# Nanobody substitutions against the ribonuclease VapC

The target was VapC from Alphaproteobacteria, a ribonuclease of the family known from bacterial toxin–antitoxin systems. The binder was a 120-residue nanobody, numbered here sequentially along its chain.

Target sequence: MFSLDATTVVDFLRRPSPELVQRMAAAQRAGDLVICAVVLFELSYGAARKAHPTHLDRLNDFLDGGVTVLELDTADAWAAGQIRAELERNGQGIGPFDTLIAGQAKRRGLTLVTSNIREFARVPGLALEDWRA

Starting nanobody: QVQLQESGGGSVQAGGSLRLSCVASGSFSFVYRTDWYRQAPGKQRELVAGIISDGDIVYGDFVKGRFTISRDNAKNTVYLQMDSLKPEDTAVYYCAALVRLGKGRYEWYWGHGTQVTVSS

Folding the sequences together gives this model.
Amino acid sequence: MFSLDATTVVDFLRRPSPELVQRMAAAQRAGDLVICAVVLFELSYGAARKAHPTHLDRLNDFLDGGVTVLELDTADAWAAGQIRAELERNGQGIGPFDTLIAGQAKRRGLTLVTSNIREFARVPGLALEDWRA
Amino acid sequence: QVQLQESGGGSVQAGGSLRLSCVASGSFSFVYRTDWYRQAPGKQRELVAGIISDGDIVYGDFVKGRFTISRDNAKNTVYLQMDSLKPEDTAVYYCAALVRLGKGRYEWYWGHGTQVTVSS
């Protein structure tokens, strides 16, 4: 199961590399694509602030294409809060939305797909992939 | 299959020094970052130091200049030089590394730990 961050979804919807297209299509066929509801929040905000109506249409088509949106549940919130505290104690803080996304992925044993390897590399034990590579 | 092996732990008197080593071996493209953690009985694991492939370094606040992290890329080895040791530094020290395996995959590996004991 692959949890996509907003950077990966945006890259896919704009100008995806051939590698990103192949990896996305394979994971879609396998039913292996999820996004955290916080990622949906980020995508919805990004689409809504654009003046062009096709941004929302692209996002809706993507969401209808075999992607599961995962709600942020109580256990996810607890895990993310503990990760945030640990990272801040270590001087390795990341953004609060990224902490929620990472916390859900780590707790659920998901591989987080992101282009922001440097940011998410601060979270020990989180499996990462960069599909632009 | 990547393995991390710590070495250099042991017993020392307060004020003494130890040098820990962490060697990465196995099949991988490169080590993206290496961290040293420590855990004393009944305490939370805490970051001692970390070094990223671009050369960035982080230290835990309690280090206060007493420890130095360094890297030898030719040997896939990361060192922790620990000087001015205090009894409070007594813990099991763990090496942890985020390793790039290829095709954009990054995975964490952990060593088994090495005991450091500092006597009064």

The site lay mainly on the target's C-terminal stretch, running from a helix bearing Ile117, Arg118 and Ala121, through the Val123–Ala127 loop, into the Leu128–Asp130 strand. A second patch included Arg89, Asn90 and Gln92.

All structures and outcomes were computed, with binding judged from predicted complexes rather than measured. A script made each candidate from the best design so far, called the template.

## Tyr32Gln, Gly104Lys, Arg105Asn and Tyr106Phe

The bottom line on these four substitutions was much poorer predicted binding. In the template, Tyr32 of CDR1 rested on the target's Ile117 and Ala121. In CDR3, Gly104 and Tyr106 made backbone hydrogen bonds with target Asp130 and Leu128, while Arg105 lay against Glu129. The candidate could not be placed reliably on the target, and no single substitution could be blamed.

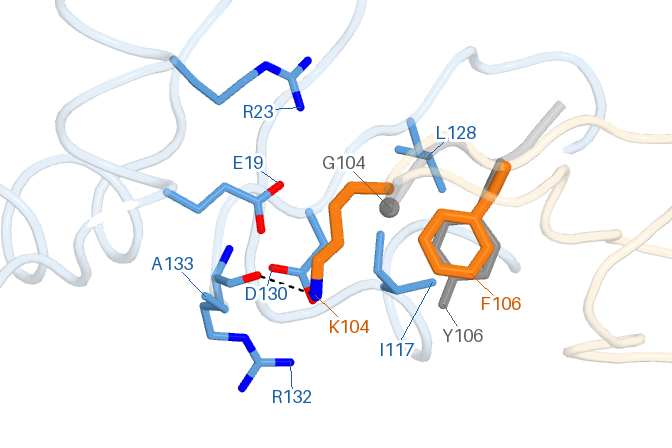
Gly104Lys and Tyr106Phe near target Ile117, Leu128 and Asp130, with old side chains gray, new ones orange and target residues blue. These views use one predicted model apiece and draw its polar contacts as dashes; the text follows the consensus of the predictions, so the two can differ.

## Tyr32Lys

Modeling suggested that, with Tyr32Lys, the binder lost much of its affinity. The tyrosine had covered target Ile117 and Ala121, whereas lysine only grazed Ile117. A flexible, charged chain was probably a poor replacement for a flat ring on this nonpolar patch, especially beside the target's positive Arg118.

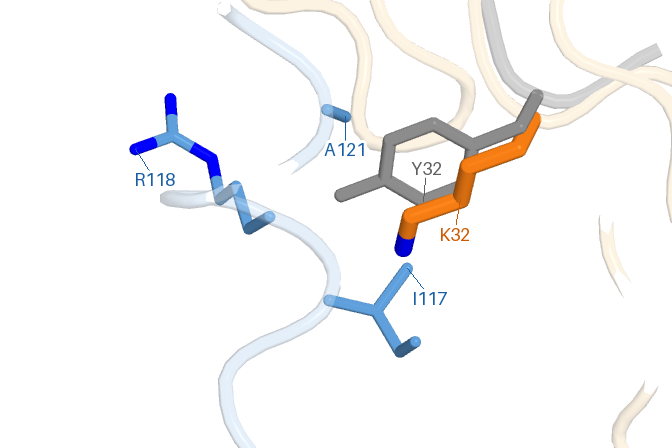
Tyr32Lys with target Ile117, Arg118 and Ala121.

## Tyr106Met

In the presence of Tyr106Met, predicted binding appeared greatly diminished. The binder's Tyr106 had packed against target Ile117 and Leu128, and with methionine no dependable complex emerged. Methionine could in principle make the same backbone bond to Leu128, so the likelier loss was the broad, rigid ring.

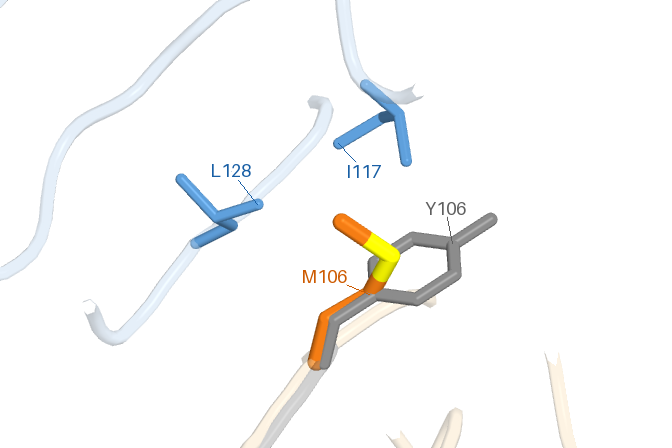
Tyr106Met laid onto the template's pose, with target Ile117 and Leu128.

## Arg33Trp

My guess from the prediction was that Arg33Trp weakened binding severely. Arg33 in CDR1 had hydrogen-bonded to target Gln92, and the tryptophan candidate found no convincing pose. A bulky, rigid indole may have been hard to fit where a slender, positive chain had been.

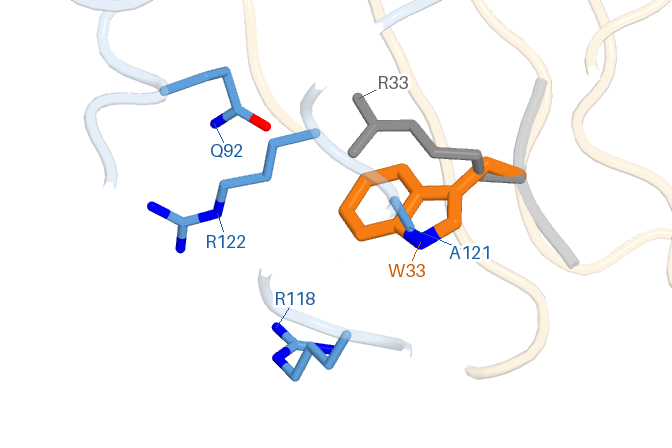
Arg33Trp laid onto the template's pose, with target Gln92, Arg118, Ala121 and Arg122.

## Tyr32Arg

Against the target, Tyr32Arg was predicted to perform far worse than the template. The tyrosine's packing on target Ile117 and Ala121 gave way to an uncertain complex. Together with the lysine result, this suggested that a positive chain did not suit that patch.

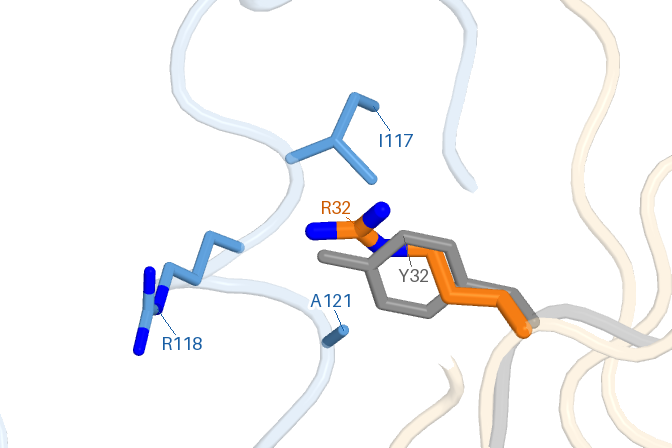
Tyr32Arg with target Ile117, Arg118 and Ala121.

## Arg33Phe, Ile52Met, Arg100Leu and Trp108Phe

The modeled grip of this candidate loosened sharply, leaving no trustworthy pose. The binder's Ile52 and Arg100 had only brushed the target, and Arg33 had bonded to Gln92. Trp108 in CDR3 had lain along the target's Val123–Leu126 loop and hydrogen-bonded to the Val123 backbone. Phenylalanine is smaller and lacks the indole NH, a plausible cost, although Trp108Phe was never tested alone.

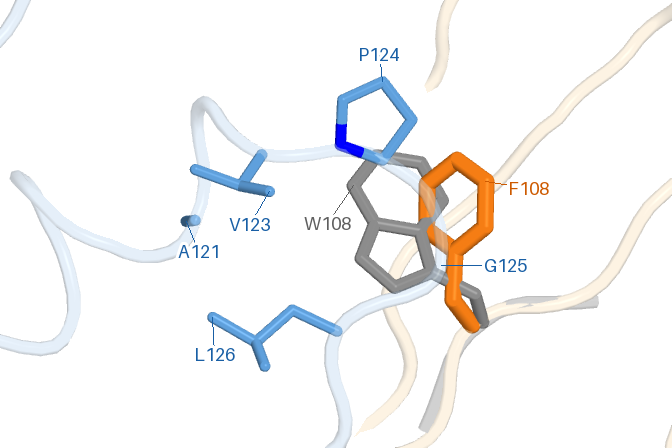
Trp108Phe laid onto the template's pose, with target Ala121 and the Val123–Leu126 loop.

## Arg33Tyr, Ile52Trp, Asp54Gln and Gly104Ile

The predicted bottom line here was far poorer binding, with no credible placement. Asp54 in CDR2 lost the charge behind its salt bridge to target Arg118, and binder positions 33 and 52 received large rings. A β-branched isoleucine replaced Gly104, whose backbone had bonded to target Asp130. Any of these could have contributed.

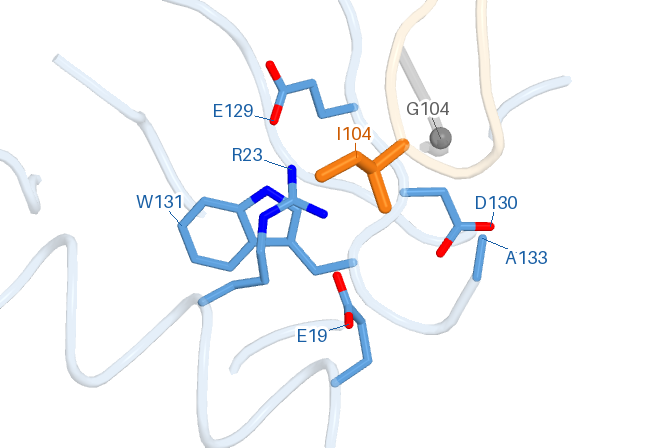
Gly104Ile laid onto the template's pose, with nearby target residues including Arg23, Glu129 and Asp130.

## Glu107Leu

Modeling suggested that Glu107Leu gave the binder more affinity. The CDR3 glutamate had made no lasting contact, whereas leucine packed on target Ala127. The binder's Tyr32 also picked up a contact with Arg118. Leucine probably suited the alanine's methyl group better than a carboxylate did, extending the nonpolar contacts made by Tyr106 and Trp108. This candidate became the template.

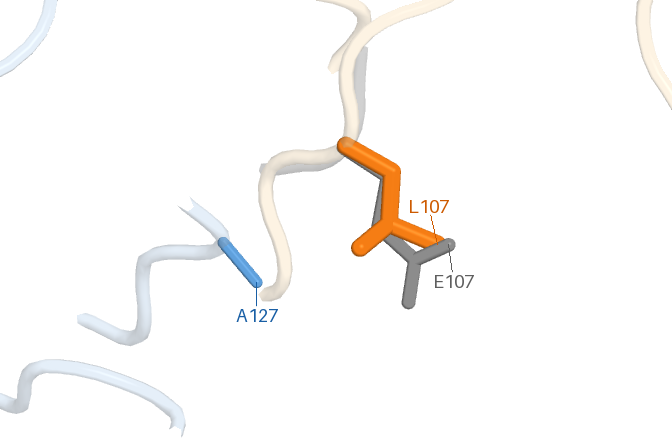
Glu107Leu with target Ala127.

## Asp54Phe, Asp56Asn, Tyr106Leu and Leu107Ile

With these substitutions present, modeled binding appeared much reduced, and the pose was unreliable. Both CDR2 aspartates had formed salt bridges with target Arg118, and both charges were now gone. So was the Tyr106 ring over Ile117 and Leu128, while the leucine on Ala127 had been reshaped. The result echoed Tyr106Met, but the causes could not be separated.

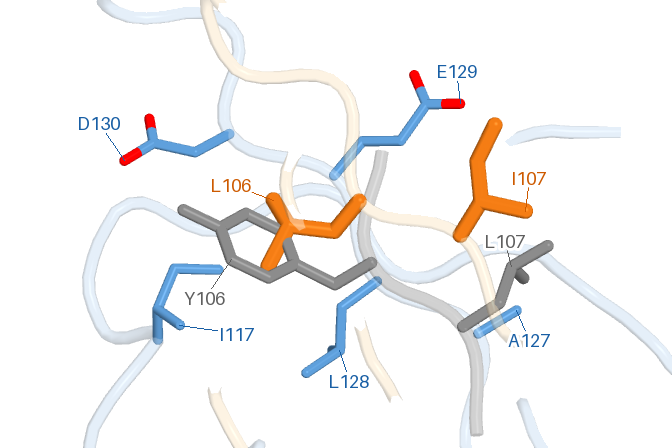
Tyr106Leu and Leu107Ile with target Ile117 and Ala127–Asp130.

## Phe30Ser, Leu101Phe, Lys103Gly and Gly104Asn

My reading of the model was that this set strengthened binding. Binder positions 30 and 101 had no stable target contact before or after. Lys103 had only skimmed target Arg23, whereas Gly103 made a backbone hydrogen bond to it, perhaps helped by flexibility and the removal of a like charge. Asn104 kept the backbone pairing with target Asp130, added a side-chain hydrogen bond to that residue's backbone and packed against it. These contacts pointed to positions 103 and 104, though neither was isolated. All four substitutions entered the template.

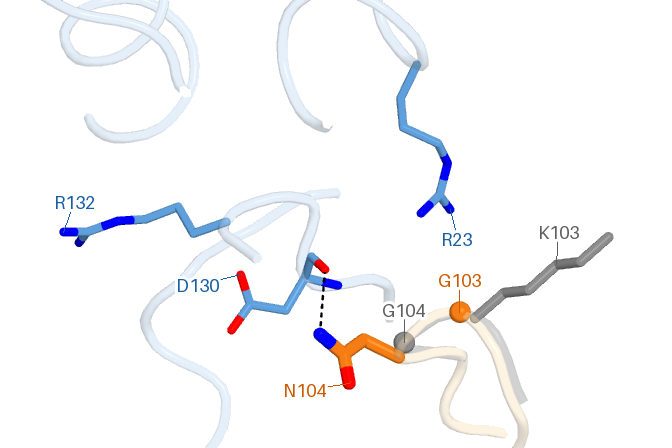
Gly104Asn and Lys103Gly with target Arg23, Asp130 and Arg132.

## Gly55Asp

Against the target, Gly55Asp performed about on par with the template in the prediction. Neither residue at this CDR2 position held a contact, but neighboring Asp54 lost its salt bridge to target Arg118. That bridge may have been dispensable while Asp56 remained. The substitution was not kept.

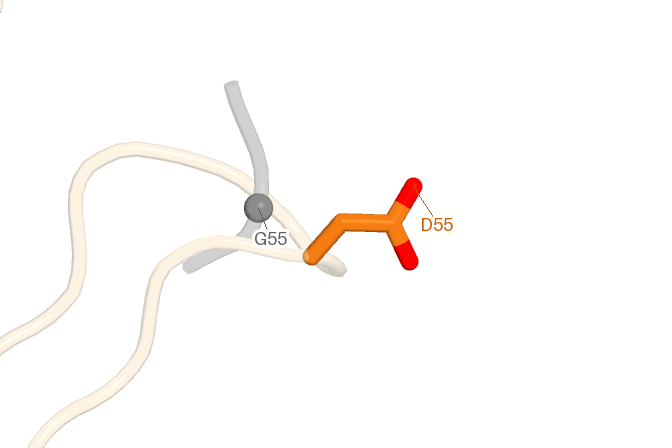
Gly55Asp, with no target residue close enough to be drawn.

## Arg33Lys

The predicted grip of the Arg33Lys candidate tightened. In the template, Arg33 bonded to target Gln92 and by now also packed on Ala121. Lysine kept the packing but traded the Gln92 bond for one to the Ala121 backbone. Its shorter chain may have placed the charge well against that carbonyl, near the end of the helix. Lys33 was carried forward.

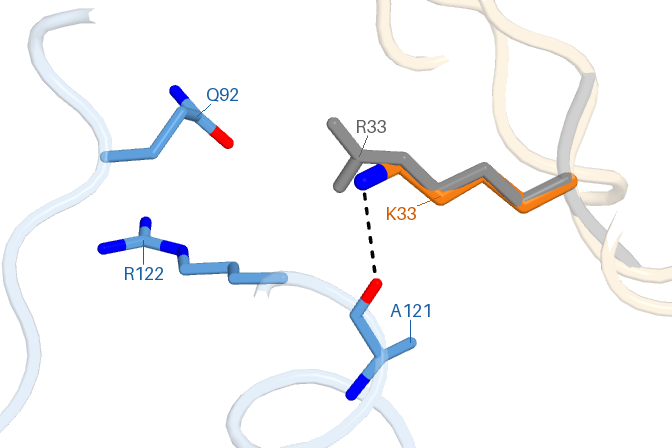
Arg33Lys with target Gln92, Ala121 and Arg122.

## Tyr32Lys, Val58Ile, Leu98Val and Arg105Ser

The bottom line on this combination was much weaker predicted binding, without a well-defined complex. In the template, Val58 had packed on target Gln92, Leu98 on Ala121 and Arg105 on Glu129. Tyr32Lys had already been very damaging alone and could have accounted for the result, so little was learned about the other three.

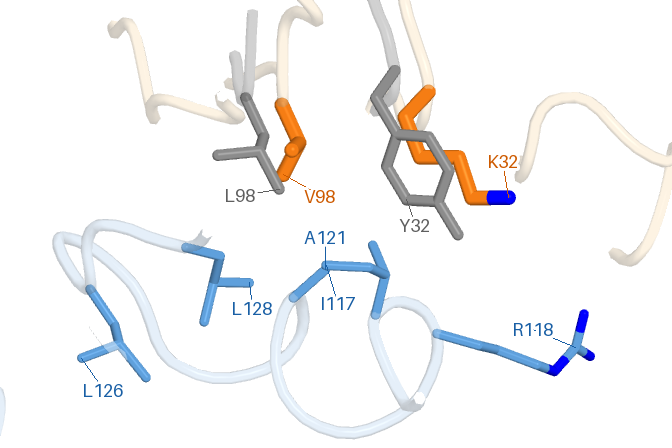
Tyr32Lys and Leu98Val with target Ile117, Arg118, Ala121, Leu126 and Leu128.

## Asp56Glu

Modeling suggested that the binder roughly retained its affinity with Asp56Glu. Aspartate had both packed on target Arg118 and formed a salt bridge with it, and glutamate kept only the bridge. Charge seemed to matter more than exact length. The template kept Asp56.

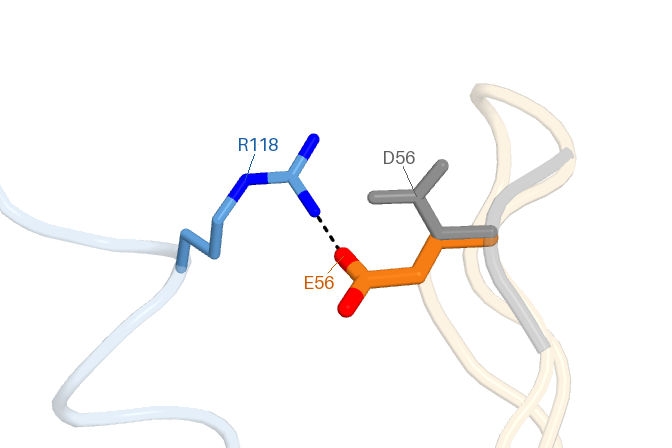
Asp56Glu with target Arg118.

## Tyr32Phe

In the presence of Tyr32Phe, predicted binding appeared essentially unaffected. Phenylalanine preserved the packing on target Ile117 and Ala121 and also contacted Arg118. Set against the lysine and arginine results, this implied that the ring mattered and the hydroxyl did not. The template kept Tyr32.

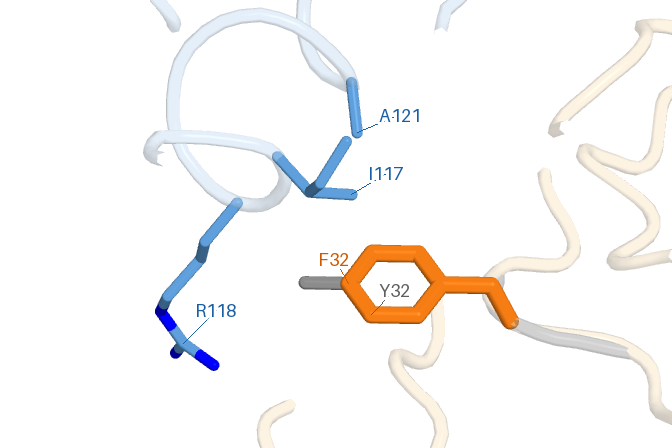
Tyr32Phe with target Ile117, Arg118 and Ala121.

## The resulting design

The best design was the Arg33Lys candidate, which also carried Phe30Ser, Leu101Phe, Lys103Gly, Gly104Asn and Glu107Leu. It was predicted to bind far better than the starting nanobody, with a confidently modeled interface.

Final nanobody: QVQLQESGGGSVQAGGSLRLSCVASGSFSSVYKTDWYRQAPGKQRELVAGIISDGDIVYGDFVKGRFTISRDNAKNTVYLQMDSLKPEDTAVYYCAALVRFGGNRYLWYWGHGTQVTVSS

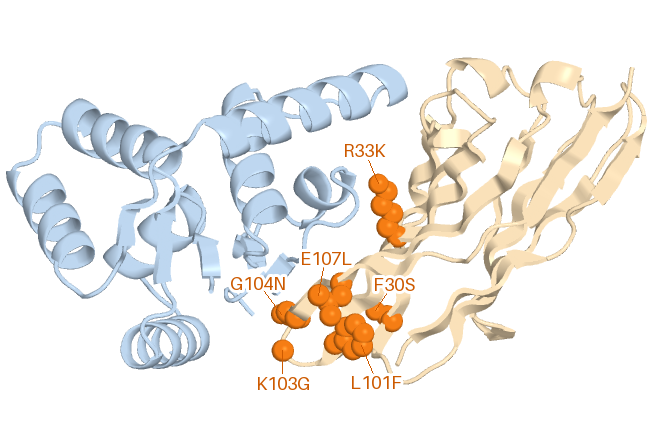
The whole final complex, with the target pale blue, the binder pale orange and side chains that differ from the start as orange spheres.

## What this target wanted from a binder

The predictions favored a CDR3 lying along the target's strand, with binder positions 104 and 106 bonded backbone to backbone with Asp130 and Leu128. Tyr106 covered Ile117 and Leu128, nonpolar Leu107 met Ala127, and Trp108 spanned the Val123–Leu126 loop. Gly103 and Asn104 added hydrogen bonds, though their support came only from a combined change.

Against the target's helix, the predictions favored an aromatic ring at binder position 32, lysine at 33, and negative charge facing Arg118, with either acid serving at 56. Leu98 also packed on Ala121. At the second patch, the binder's Gln44, Arg45, Leu47 and Val58 met Glu86, Arg89, Asn90 and Gln92, but their individual importance went untested.

The clearest things to avoid were a positive chain at 32, tryptophan at 33 and methionine at 106, each predicted to be very costly alone. More tentatively, the predictions argued against any ring at 33, shrinking Trp108, or removing both acids facing Arg118.